Substitutions in a minibinder against a GerMN domain-containing protein

The target is a GerMN domain-containing protein, and the chain shown may be a single domain of it. Its binding site is a largely hydrophobic surface formed by helices, with several charged side chains and flanking loops that offer backbone hydrogen bonds.

Target sequence: MAQLGVLLQVPGGRQEMQRKLNADLTVNNQSIELNPFAQEFLARTVLGGISSLRGAENIRDLELYVERGDVKLVVNGEELPLTPFPRDIITSTIVGLVSSLKGVGKIDSLKISISAQ

Starting binder, 92 residues: QDEFDEDGFDFKPNRYGELLKGMLKALEKDVEFTLPADGNYPALDVSIKNDGDTLTITFRSGDEVMTMPLELSKEMRKTFKRLAKKHGLKAQ

All structures and binding outcomes here are computational estimates, and none has been measured. Substitutions are always in the binder, and each round is built on and compared with the best design so far.

1. Problem: Does the F9->M/M66->F variant improve binding to the target? Solution: Yes, an improvement is predicted, and both substitutions carry forward. On the binder's fourth strand, F66 keeps methionine's contacts with target F85, P86, I89 and I90 and also reaches G49, S52 and L53. At loop position 9, methionine holds target F37 and F41 but gives up A38, L97, S100 and L101. The broader ring at 66 may outweigh that loss, though this round cannot separate the two effects.

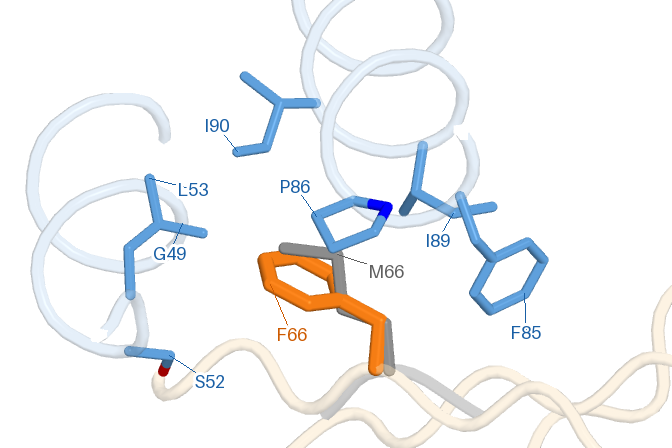
M66->F, with the old side chain gray, the new one orange, and target G49, S52, L53, F85, P86, I89 and I90 blue. Each close-up shows one of several predicted models, with close polar atoms joined by dashes; only those that persist from model to model count as bonds in the text.

2. Problem: Does L70->R damage the interface? Solution: Yes, predicted binding suffers badly, and leucine stays. L70, on the fourth strand, lies against target R44, whereas the arginine variant cannot be placed reliably on the target. Bringing one positive charge up to another is a plausible cause, as is losing leucine's nonpolar packing.

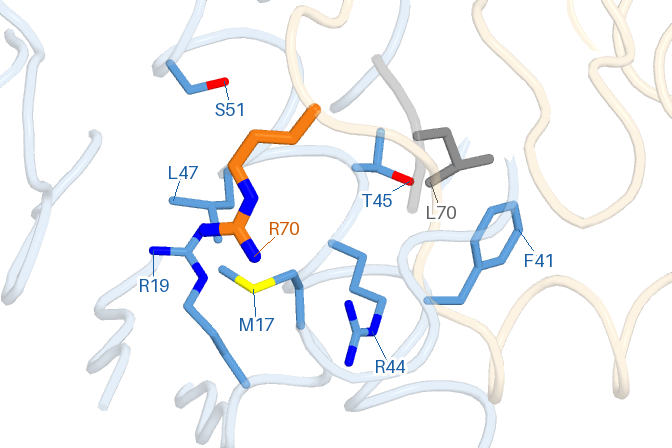
L70->R laid onto the earlier design's pose, near target F41, R44 and T45.

3. Problem: Does D53->S/E64->I reduce the binder's affinity? Solution: Yes, computed affinity drops sharply, and neither substitution is kept. Loop position 53 has no stable contact with the target in either form. Position 64, on the fourth strand, meets target F85 before and after, while binder F66 loses target L53. These small shifts hardly explain the drop. Both substitutions remove a negative charge, but neither can be blamed alone.

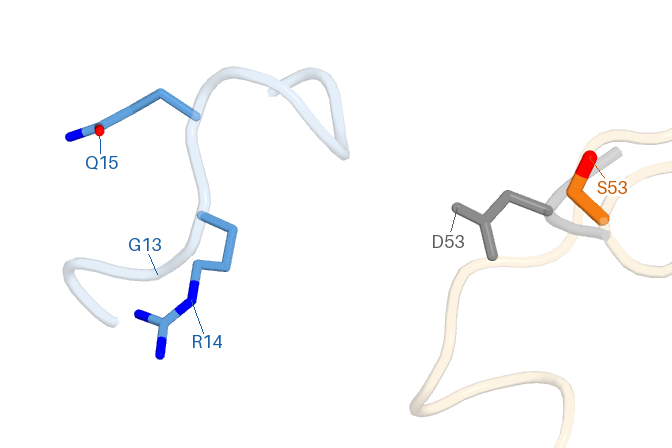
D53->S, with target G13, R14 and Q15.

4. Problem: What would you expect if D51->S were applied to the binder? Solution: Expect roughly unchanged binding, so the best design so far stands. Neither side chain at this loop position engages the target consistently, which may be why the exchange matters so little.

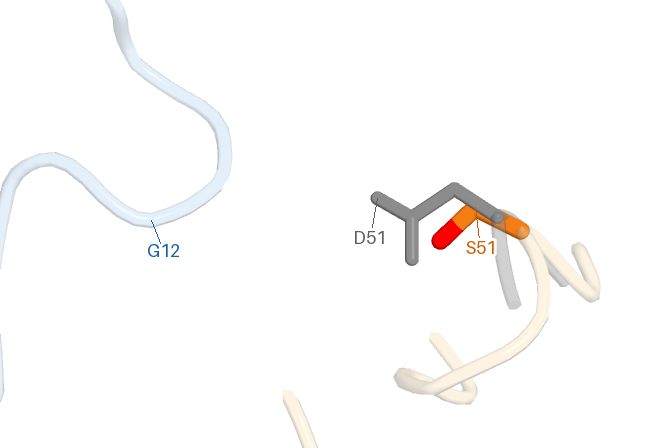
D51->S, with target G12.

5. Problem: Weaker or stronger: the binder with G8->Q? Solution: Stronger, by prediction, and Q8 carries forward. Glycine in this loop offers only a hydrogen bond between its backbone and that of target K102. Glutamine preserves it, adds hydrogen bonds to the backbone of target E33 and N35, and rests against L34, N35 and L101. Elsewhere, binder D7 lets go of target N35 and F37, and binder Y41 gains target D88. A side-chain amide is a good partner for exposed loop backbone, which probably accounts for the benefit.

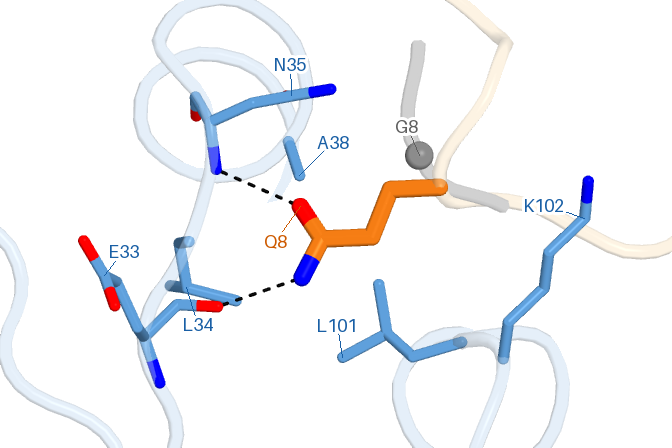
G8->Q, with target E33, L34, N35, L101 and K102.

6. Problem: Does the M9->F variant represent an improvement? Solution: Yes, modelled binding improves, and F9 is kept. Methionine here touches target F37, F41 and L97, and the restored phenylalanine extends that to A38, S100 and L101. Binder Q8, F11 and M68 also gain contacts, although binder K12 loses its hydrogen bond to the backbone of target S99. The rigid ring seems to fill this hydrophobic patch better than a slender, flexible chain.

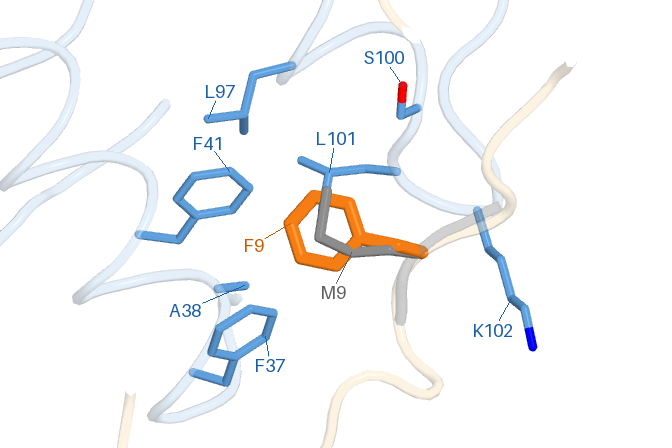
M9->F, with target F37, A38, F41, L97, S100 and L101.

7. Problem: Can you tell whether L72->E harms the interface? Solution: Yes, binding is expected to suffer greatly, so L72 remains. Neither residue at this loop position has a lasting target contact, and the only loss is between binder M68 and target T93. The contacts leave the result unexplained; perhaps leucine supports the binder's own fold.

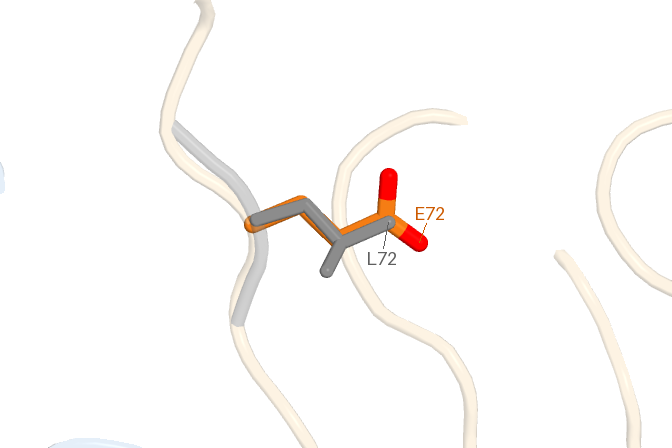
L72->E, with no target residue near enough to draw.

8. Problem: Does V65->E lower affinity for the target? Solution: No, predicted affinity rises, and E65 carries forward. Both residues at this fourth-strand position merely graze target F85, and binder Q8 loses a hydrogen bond to target N35. No new contact accounts for the gain.

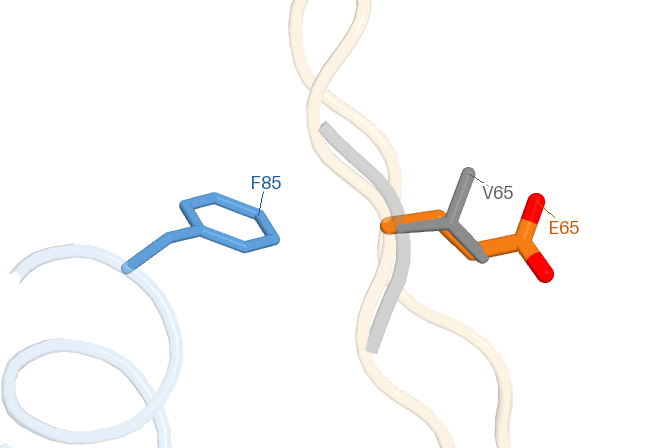
V65->E, with target F85.

9. Problem: What would you expect from S73->R? Solution: Expect weaker binding, so serine is retained. In the loop before the binder's second helix, S73 hydrogen-bonds to target E40. Arginine forms a salt bridge there and bonds to the backbone of target R19, but also brings its charge close to target R44. Binder L20, M23 and L83 gain packing, while binder F4 and D5 lose contacts. Repulsion and those losses may cost more than the salt bridge returns.

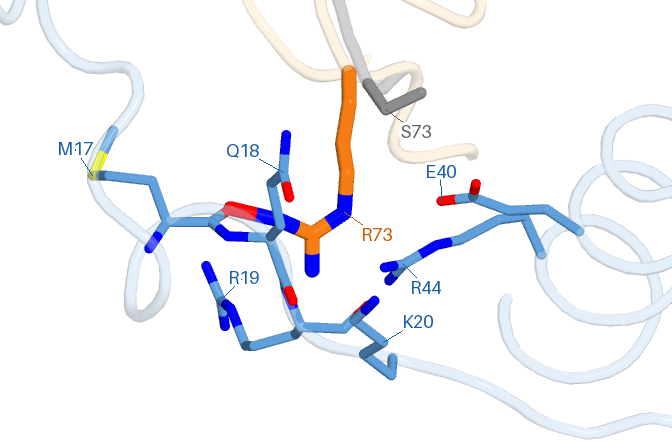
S73->R, with target R19, E40 and R44.

10. Problem: Is the binder weaker or stronger with F9->M? Solution: Much weaker in the prediction, and F9 stays. Methionine keeps target F37, F41 and L97 but loses A38, S100 and L101, and new contacts from binder K12, Y16 and L20 apparently do not compensate. This agrees with round 6 and suggests that M66->F drives the gain in round 1 despite its partner.

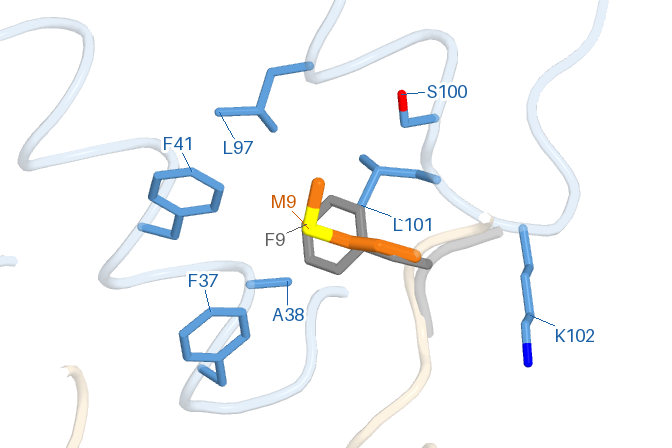
F9->M, with target F37, A38, F41, L97, S100 and L101.

11. Problem: Does L70->T improve binding? Solution: No, it is a large predicted regression and is set aside. Leucine lies along target R44, while the threonine variant yields no trustworthy bound arrangement. Since threonine is uncharged, repulsion cannot explain both this result and round 2. The likelier common cause is the loss of leucine's hydrophobic bulk.

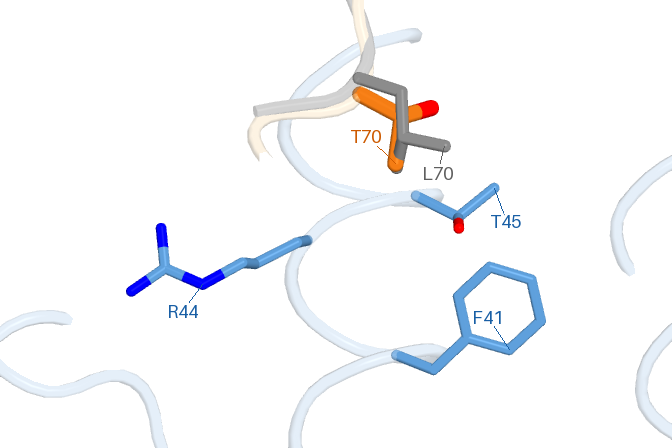
L70->T, with target F41, R44 and T45.

12. Problem: Does Y41->A/M68->I damage the interface? Solution: Yes, modelled binding suffers, and the pair is dropped. The binder's loop residue Y41 covers target D88 and S92, which alanine no longer holds. On the fourth strand, I68 keeps methionine's contact with target G49 and adds G48 and T93. Binder F4 and F11 also lose packing amid other shifts. Removing the tyrosine ring may be the cost, but neither substitution is tried alone.

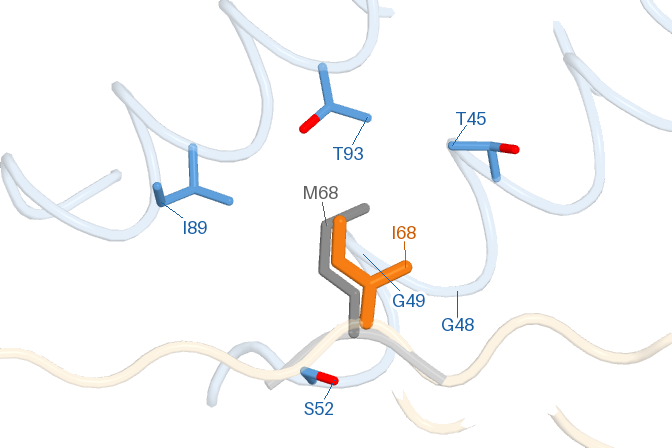
M68->I, with target G48, G49 and T93.

13. Problem: Does M76->H reduce affinity? Solution: Yes, computed affinity falls steeply, and methionine stays. From the second helix, M76 nestles among target F37, E40, F41 and R44. With histidine, the modelled complex is too uncertain to read contacts from. A polar, rigid ring probably cannot follow this surface as methionine does.

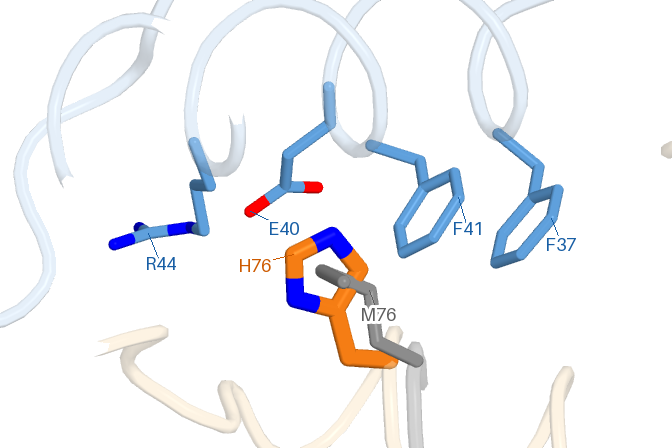
M76->H, with target F37, E40, F41 and R44.

14. Problem: What should happen if the binder carries D5->R/T79->F? Solution: Expect weaker binding; neither substitution is carried on. In the N-terminal loop, the backbone of D5 hydrogen-bonds to target N35, whereas R5 only brushes target F37. On the second helix, F79 adds target F41 to threonine's contact with F37, but neighbouring binder F80 loses F37, and binder F4 loses target P36 and E40. A disturbed loop, crowded rings or both could be responsible.

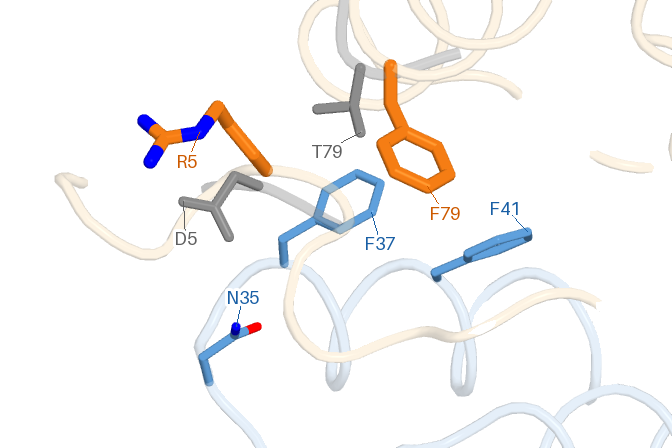
D5->R/T79->F, with target N35, F37 and F41.

15. Problem: Weaker or stronger: the binder with Q8->W? Solution: Far weaker, as modelled, so Q8 remains. Tryptophan leans on target F37, A38 and L101 but forfeits glutamine's hydrogen bonds to target E33, N35 and K102. Nearby binder F4, D5 and E6 lose contacts too. Bulk appears to be a poor replacement for well-placed polar bonds in this loop.

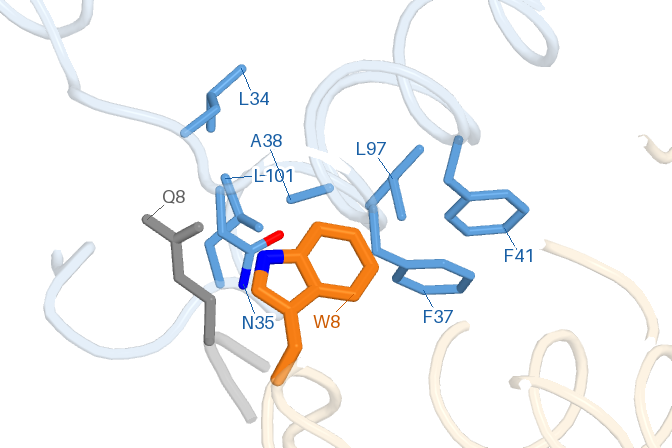
Q8->W, with target L34, N35, F37, A38 and L101.

16. Problem: Is the E64->F variant an improvement? Solution: No, predicted binding regresses severely, and E64 is kept. Either side chain lies against target F85. Farther away, binder F4 and F11 lose contacts while K12 and L20 gain them, which gives no clear explanation. Isoleucine here is also part of a much poorer variant in round 3, so the position may prefer glutamate's charge or polarity.

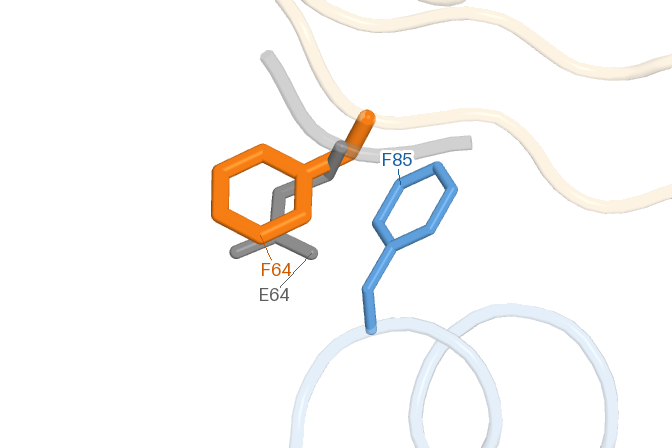
E64->F, with target F85.

The best design overall comes from round 8. It differs from the start by G8->Q/V65->E/M66->F, has a confidently modelled interface, and is predicted to bind far better.

Final binder: QDEFDEDQFDFKPNRYGELLKGMLKALEKDVEFTLPADGNYPALDVSIKNDGDTLTITFRSGDEEFTMPLELSKEMRKTFKRLAKKHGLKAQ

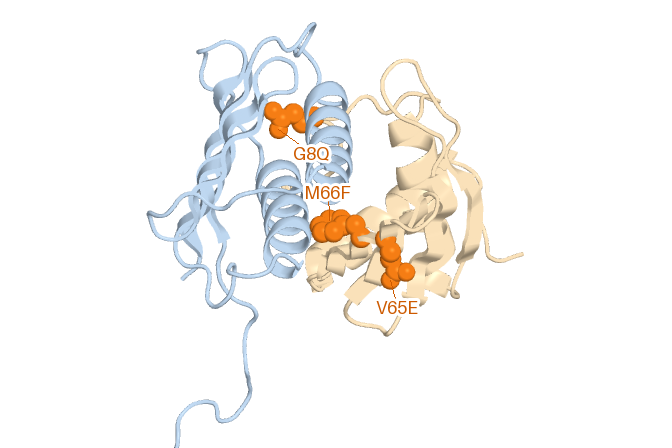
The final complex, with the target pale blue, the binder pale orange, and the side chains that differ from the start as orange spheres.

The predictions favor a binder with two aromatic anchors: F9 against target F37, F41, L97 and L101, and F66 across target G49, L53, F85, I89 and I90. They favor glutamine at 8 to hydrogen-bond with the target's loop backbone, and the nonpolar L70 and M76 beside target R44. Serine is preferred to arginine at 73, next to target E40. Binder E64, E65 and L72 are also favored, for reasons the contacts do not reveal. The changes to avoid, by these predictions, are methionine at 9, tryptophan at 8, hydrophobic residues at 64, and polar or charged replacements at 70, 72 and 76.